# Reading a minibinder's interface with FliT, side chain by side chain

The surface this binder covers on FliT, a flagellar protein from Psychrosphaera, is almost entirely helical. Leucines and isoleucines run across it, mixed with glutamates, lysines and arginines. The binder is an 81-residue minibinder with three helices.

Target sequence: MATFLATIKSDFDTALKSKDVEQLESVLNRFDESCKTEIESEADILKKEVLIKQCITLHKQIEADLLKARHEIREQIHSAKTNGKKINKYLNV

Starting binder: MAKKKKKKKAKKLSPEERAKYLEALVSEFSWSRYWTHKLAVLRKLLAGSDDEEEIEEIEEEMDEAFEESEEKYEEWDEILD

Predicted complex (target, then binder):
Amino acid sequence: MATFLATIKSDFDTALKSKDVEQLESVLNRFDESCKTEIESEADILKKEVLIKQCITLHKQIEADLLKARHEIREQIHSAKTNGKKINKYLNV
Amino acid sequence: MAKKKKKKKAKKLSPEERAKYLEALVSEFSWSRYWTHKLAVLRKLLAGSDDEEEIEEIEEEMDEAFEESEEKYEEWDEILD
Repeated sequence: MATFLATIKSDFDTALKSKDVEQLESVLNRFDESCKTEIESEADILKKEVLIKQCITLHKQIEADLLKARHEIREQIHSAKTNGKKINKYLNV
Repeated sequence: MAKKKKKKKAKKLSPEERAKYLEALVSEFSWSRYWTHKLAVLRKLLAGSDDEEEIEEIEEEMDEAFEESEEKYEEWDEILD
């Protein structure tokens, strides 16, 4: 995986773990711009195709991670609503 | 069951023409509008909204954006492979 893509993935994982939507949006915009710039600057046709493939693969992975995060956060919210009504019981632990 | 040889002839393009086509597709696909829709649900959930109807409406918009992405990925996978 190209170096700039590894940096983007690391920054994305950090932003997602911290639940920082502003940072997520910033990283994803940088991802789009970096992919465009790096692909356009690659003169070797075979390397350009490999780079395009790597960009698409990371794009797919990021989308899957966002869907998973949505599901996990909704599950936590549903659990908190149930536990929120029981939390006074748990606090007497 | 035997796999049908589906020779959908995307191979009529030269390597240079294929790379230019894919570059244009990646550029057009990578527009920030999709990320805004996909993040809108996370924004609402993390802000602590309890409005189930609003969250479901935004989730549907997010799912539509993902569906468009999936269709593009399938098209690109056939061209690249």

Every structure and binding outcome here comes from a model's predictions, not from measurement. Each variant is built on the current lead, initially the starting binder, and compared with it. Substitutions are always in the binder, and they carry forward only when a variant takes the lead.

## Variant 1

Q: What do E23T, L39S, L45N and E52I do across the three helices?

A: The variant comes out behind in the prediction, and the model cannot place it reliably. In the lead, E23 and E52 form salt bridges with FliT's K48 and R74. L39 rests against target L24 and E25, and L45 against target I73, R74 and I77. Losing both charges and making both leucines polar could each contribute.

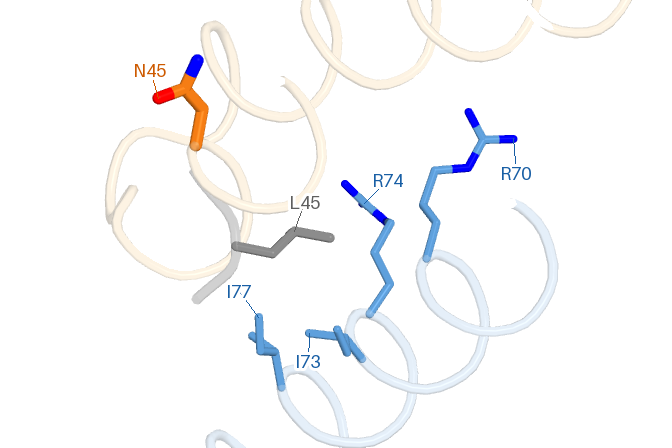
L45N near target R70, I73, R74 and I77, with the variant overlaid on the earlier pose (old side chain gray, new orange, target blue). The close-ups each come from a single predicted structure, whose polar contacts are dashed; the text follows the consensus of the predictions, so the two can differ.

## Variant 2

Q: How does the binder take F29M, R43Q, F66M and L80I?

A: It is much less likely to bind, by the model, and its pose is uncertain. Neutral glutamine cannot reproduce R43's salt bridges to target E22 and E25. Also replaced are the F29 ring against FliT's H59, the F66 ring against its E63 and L67, and L80 beside its K53. No single cause stands out.

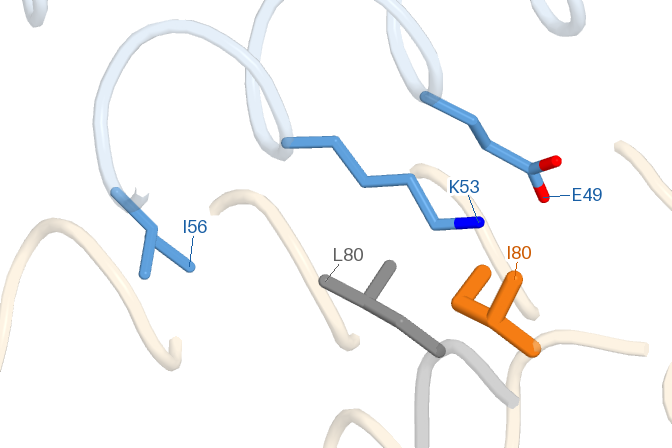
L80I with target E49, K53 and I56.

## Variant 3

Q: What about D50G in a loop, with Y73K in helix 3?

A: The pair is expected to reduce affinity, and no dependable pose emerges. D50 only grazes FliT's K81, whereas Y73 lies across target I56, H59, K60 and E63, hydrogen bonding to H59 and E63. The lost ring is the likelier cause, though glycine may also loosen the loop.

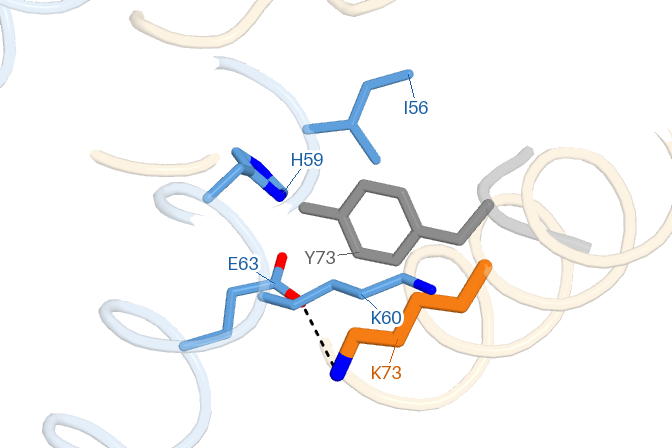
Y73K with target I56, H59, K60 and E63.

## Variant 4

Q: Where do E23I, L39E, L45V and Y73R leave the design?

A: Far behind in the prediction, with no trustworthy placement. Isoleucine cannot pair with target K48, valine shortens the reach toward target I73 and I77, and arginine removes the tyrosine ring. Glutamate at 39 would also bring negative charge toward FliT's E25, a plausible repulsion.

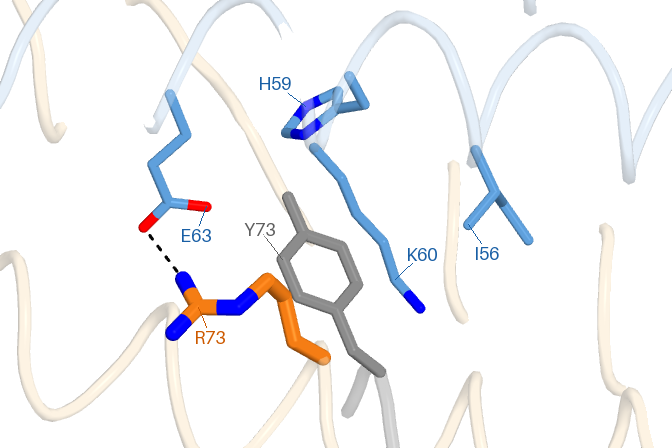
Y73R with target I56, H59, K60 and E63.

## Variant 5

Q: What follows from K38M, R43M, L45F and L80S?

A: The model rates this variant less likely to bind. M38 exchanges a salt bridge with target E63 for contact with target L66, while M43 loses the bridges to FliT's E22 and E25. F45, despite its size, keeps target I77 but not I73 or R74, and S80 scarcely reaches target K53. Binder W35 also loses its hydrogen bond to target D32.

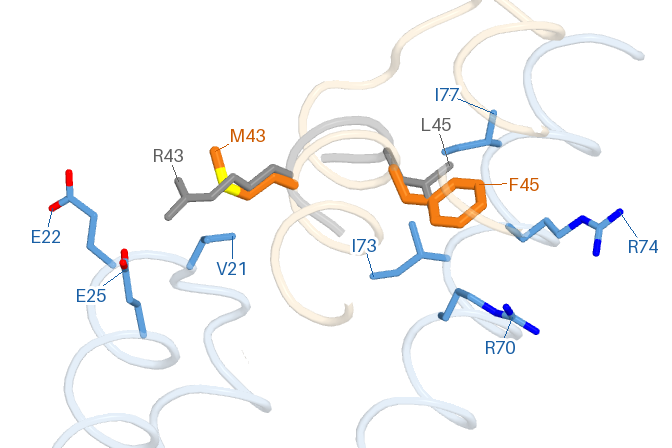
L45F and R43M with target V21, E22, E25, R70, I73, R74 and I77.

## Variant 6

Q: How do R43K and L80M compare with the lead?

A: They come out behind in the prediction. K43 keeps target V21 and the bridge to E25 but loses E22, perhaps because arginine's broad charged tip spans two carboxylates more easily. M80 also leaves FliT's K53 and only brushes E49, so either substitution may matter.

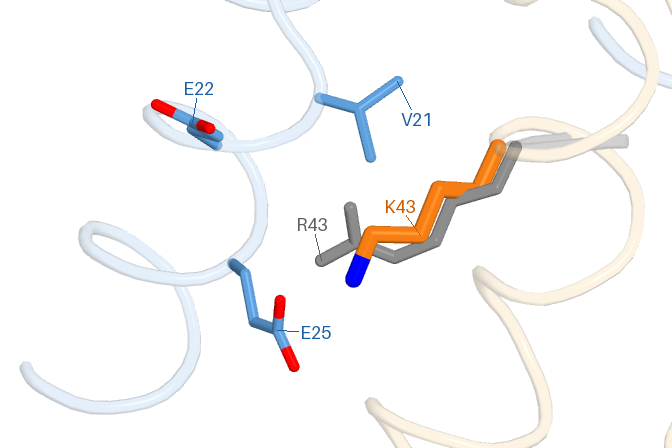
R43K with target V21, E22 and E25.

## Variant 7

Q: What is the effect of L42F, E59Y, D63Y and W76G?

A: Affinity is expected to fall. F42 adds FliT's L16, L24 and I73 to the leucine's contacts with A69 and R70. However, the tyrosines give up salt bridges to target R74 and R70, and G76 abandons target I56. Those losses may outweigh whatever the larger ring offers.

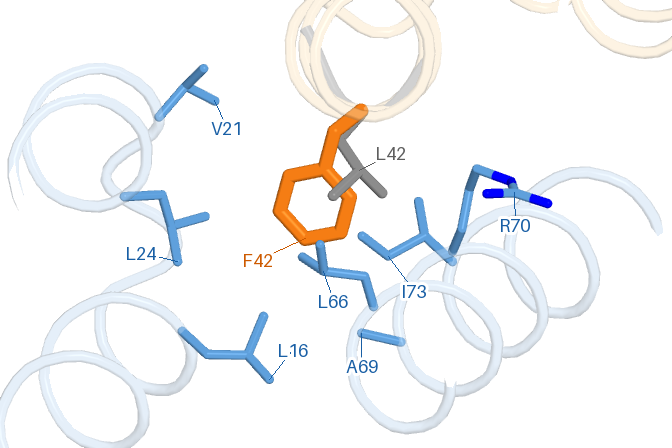
L42F with target L16, V21, L24, L66, A69, R70 and I73.

## Variant 8

Q: Do F29S, W35Y, F66Y and L80M shift the prediction?

A: The variant comes out about level, so the lead stays. Y35 covers less than tryptophan, releasing target E63 and L66, and its hydrogen bond goes to target H59 instead of D32. S29 trades contact with FliT's H59 for a backbone hydrogen bond to K36. Y66 disengages, M80 stays on target K53, and binder W31 gains target C35, C55 and I56. Gains and losses may cancel.

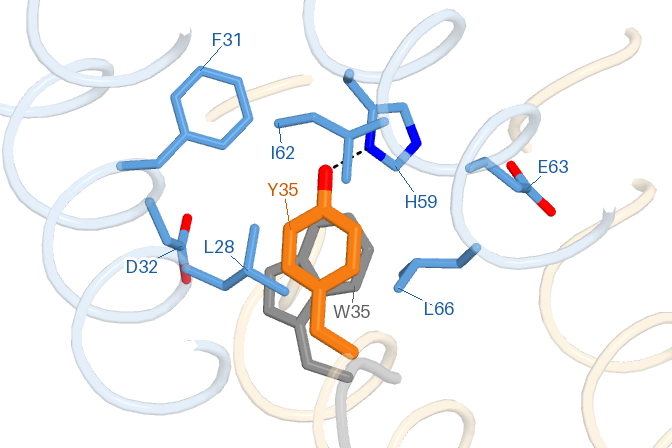
W35Y with target L28, F31, D32, H59, I62, E63 and L66.

## Variant 9

Q: What happens with E70Q and W76M in helix 3?

A: Predicted affinity is essentially unchanged, and neither is kept. Q70 removes a negative charge near FliT's E63 without making a lasting contact, and binder L45 slips off target R74. M76 touches target I56 as tryptophan does, suggesting that another large hydrophobic side chain can serve here.

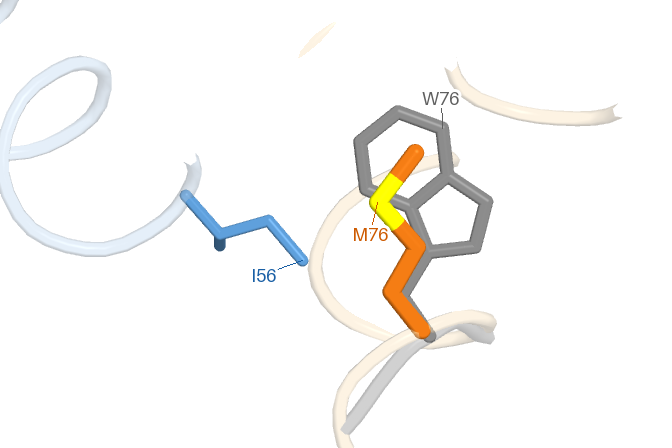
W76M with target I56.

## Variant 10

Q: How do V26Y in helix 1 and W31F in helix 2 fare?

A: They are expected to enhance affinity, and the variant becomes the current lead. V26 hardly reaches FliT's I39 and I52, but Y26 settles against C35, I39, C55, I56 and H59. F31, like the tryptophan, only skims target D32. Filling this largely nonpolar patch is the likely gain, although the two substitutions are not separated. Elsewhere, binder L39 gains target L28, while Y73 loses its hydrogen bond to target H59.

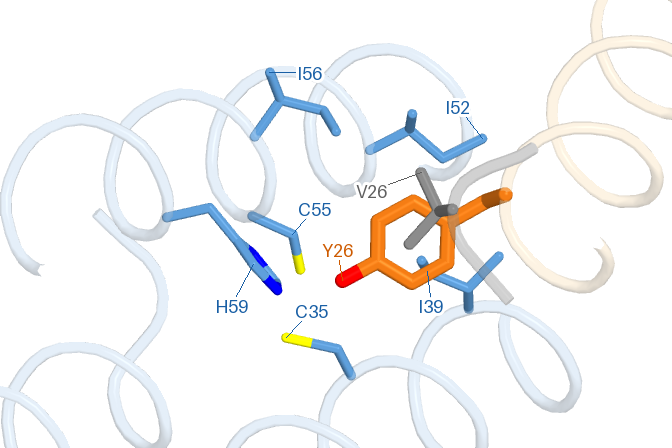
V26Y with target C35, I39, I52, C55, I56 and H59.

## Variant 11

Q: What comes of S32A, Y34F, W35Y and K38A, all in helix 2?

A: This variant comes out far ahead in the prediction and takes the lead with all four. Y34 has no stable partner, whereas F34 lies against FliT's E63, L66 and L67. Y35 covers target L28, H59, I62 and L66, and hydrogen bonds to H59 instead of D32. A38 drops the bridge to target E63 and touches L66, while A32 makes no lasting contact.

A closer nonpolar fit around target L66 may explain the gain, even though binder D63 loses its bridge to target R70. W35Y also appears in the level variant 8, so it cannot be credited alone.

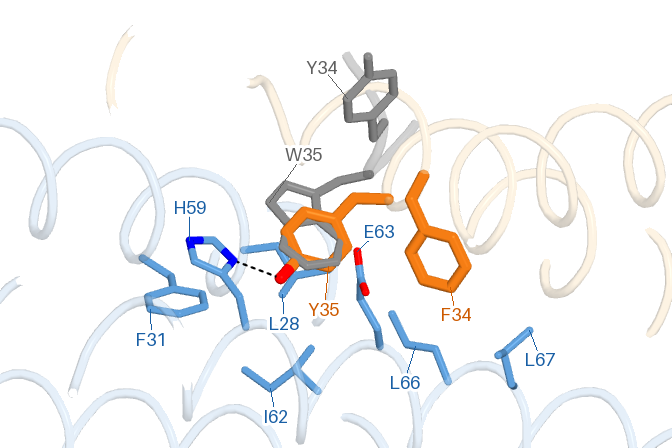
W35Y and Y34F with target L28, F31, H59, I62, E63, L66 and L67.

## Variant 12

Q: How does the new lead respond to A19M and Y35F?

A: Binding becomes less likely, by the model. M19 makes fuller contact than alanine with target I45, K48 and E49. F35 keeps the tyrosine's neighbors but has no hydroxyl for FliT's H59, and binder Y26 also loses contact with that histidine. The missing hydrogen bond is a reasonable suspect, though A19M may contribute.

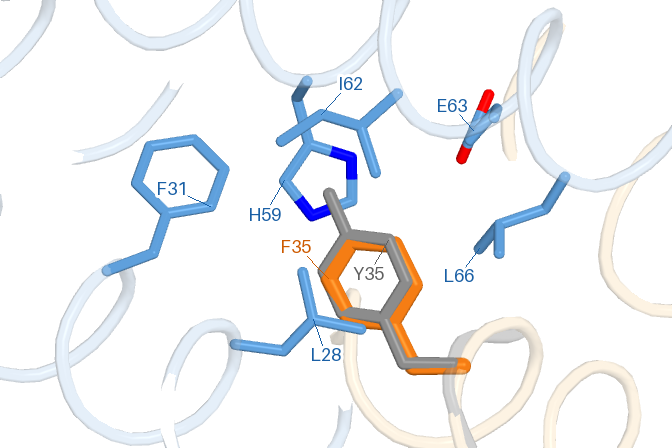
Y35F with target L28, F31, H59, I62, E63 and L66.

## Variant 13

Q: What do V41S and Y73E bring?

A: They are expected to reduce affinity sharply. E73 gains a salt bridge with FliT's K60 but gives up contact with I56 and hydrogen bonds to E63 and the K60 backbone. S41 retains only a faint touch of the valine's partner, target R70. Variants with either charge at 73 trail their leads, which suggests that the tyrosine itself matters.

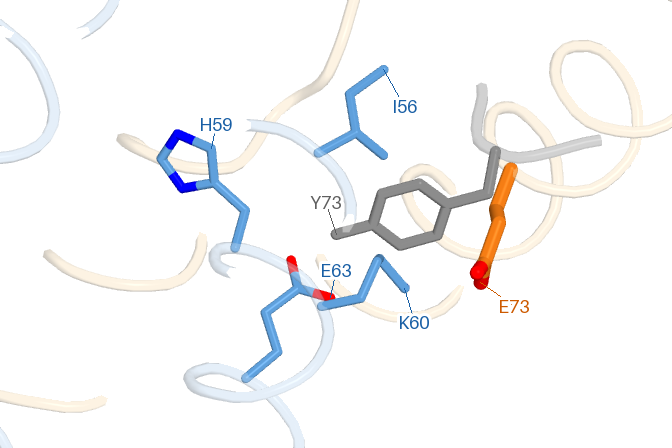
Y73E with target I56, H59, K60 and E63.

## Variant 14

Q: What is the outcome of E23P and L80V?

A: The pair falls behind in the prediction. P23 touches FliT's I52 in place of I39 and K48. It escapes the nearby negative charge of target E40 but loses the K48 salt bridge, and proline may distort helix 1. V80 hardly reaches target K53, and binder Y73 loses its hydrogen bonds.

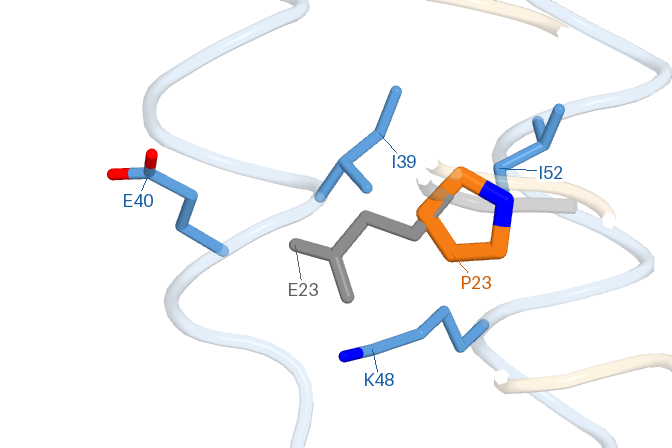
E23P with target I39, E40, K48 and I52.

## Variant 15

Q: Do L22V and L80M make a difference?

A: The model finds binding about equally likely, and the lead stands. The contact at 22 moves from target E49 to I52, while M80 retains target K53. Both positions appear to tolerate these hydrophobic swaps, which hints that R43K is the costlier substitution in variant 6.

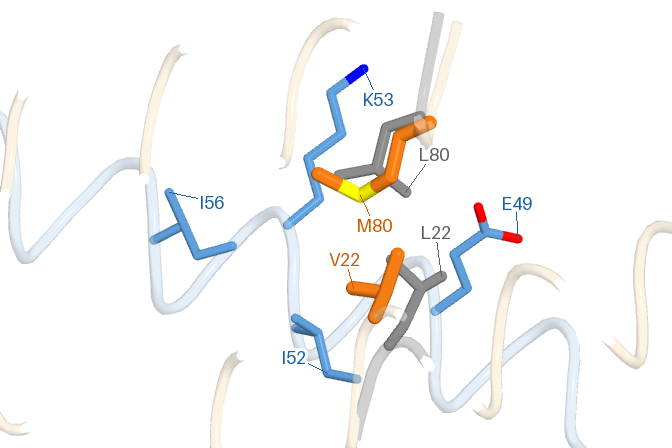
L80M and L22V with target E49, I52, K53 and I56.

## Variant 16

Q: How does the design handle A38T and E56P?

A: It lands far behind in the prediction. T38 still meets FliT's L66, and E56 only brushes target R74 to begin with, so these contacts explain little. Proline may disturb helix 3, or branched threonine may crowd the interface. Either could account for binder L45 and E52 both losing target R74.

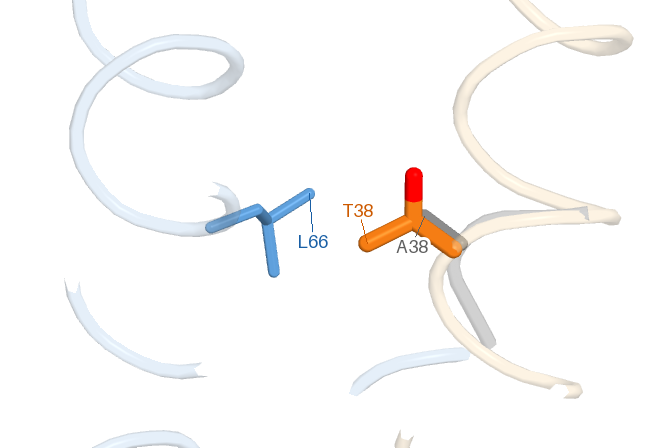
A38T with target L66.

## Variant 17

Q: What results from L39V and I55E?

A: The expected effect is reduced affinity. L39 spans FliT's V21, L24, E25 and L28, while the shorter valine reaches only E25. E55 loses the isoleucine's slight contact with target R74, and binder L45 and E52 let go of that arginine too. The weaker fit could arise at either site.

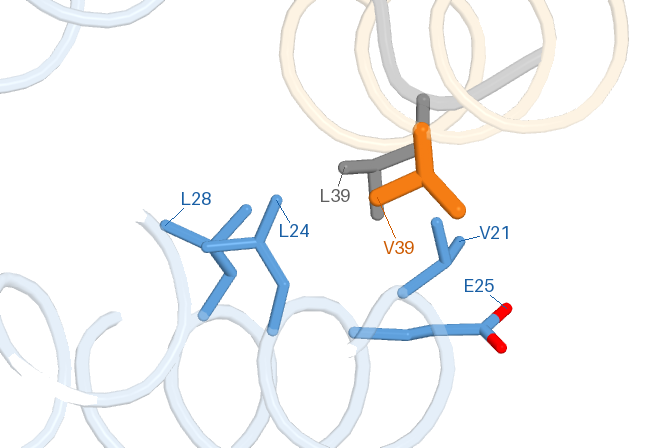
L39V with target V21, L24, E25 and L28.

## Variant 18

Q: How do P15M and F34Y play out?

A: This variant is less likely to bind, by the model. M15, like proline, only grazes the area around target I45 and E49. Y34 gains a hydrogen bond to the backbone of FliT's E63 but loses L67, as does binder M62. The hydroxyl may pull the ring away from a better nonpolar fit, though P15M could share the cost.

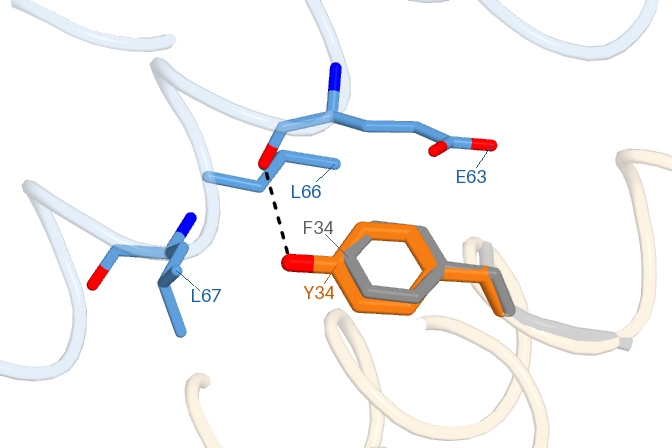
F34Y with target E63, L66 and L67.

## What this FliT surface asks of a binder

The best design is variant 11, carrying V26Y, W31F, S32A, Y34F, W35Y and K38A. It comes out far ahead of the starting binder in the prediction, with a confidently modelled interface.

Final binder: MAKKKKKKKAKKLSPEERAKYLEALYSEFSFARFYTHALAVLRKLLAGSDDEEEIEEIEEEMDEAFEESEEKYEEWDEILD

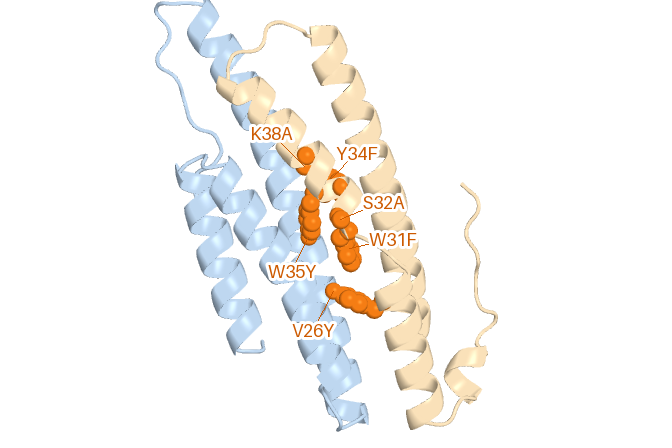
The final complex, with the target pale blue, the binder pale orange and side chains that differ from the start as orange spheres.

Since every variant combines substitutions, preferences at single positions are inferences. The predictions favor an aromatic center: Y26 against FliT's C35, I39, C55 and I56, F34 against its L66 and L67, and Y35 hydrogen bonded to its H59. They also favor a small A38 beside target L66, and Y73 across target I56 and K60.

Around that center, the model prefers leucine at binder 39, reaching target L24 and L28, and at 45, reaching target I73 and I77. Its favored charges are binder R43 facing target E22 and E25, E23 facing target K48, and E52 and E59 facing target R74. Binder positions 22, 76 and 80 appear to accept some hydrophobic alternatives.

The predictions argue against a charge at binder 73, shorter or polar side chains at 39 and 45, replacing R43, and prolines within helices at 23 or 56. On the central rings, they favor a hydroxyl at 35 and none at 34.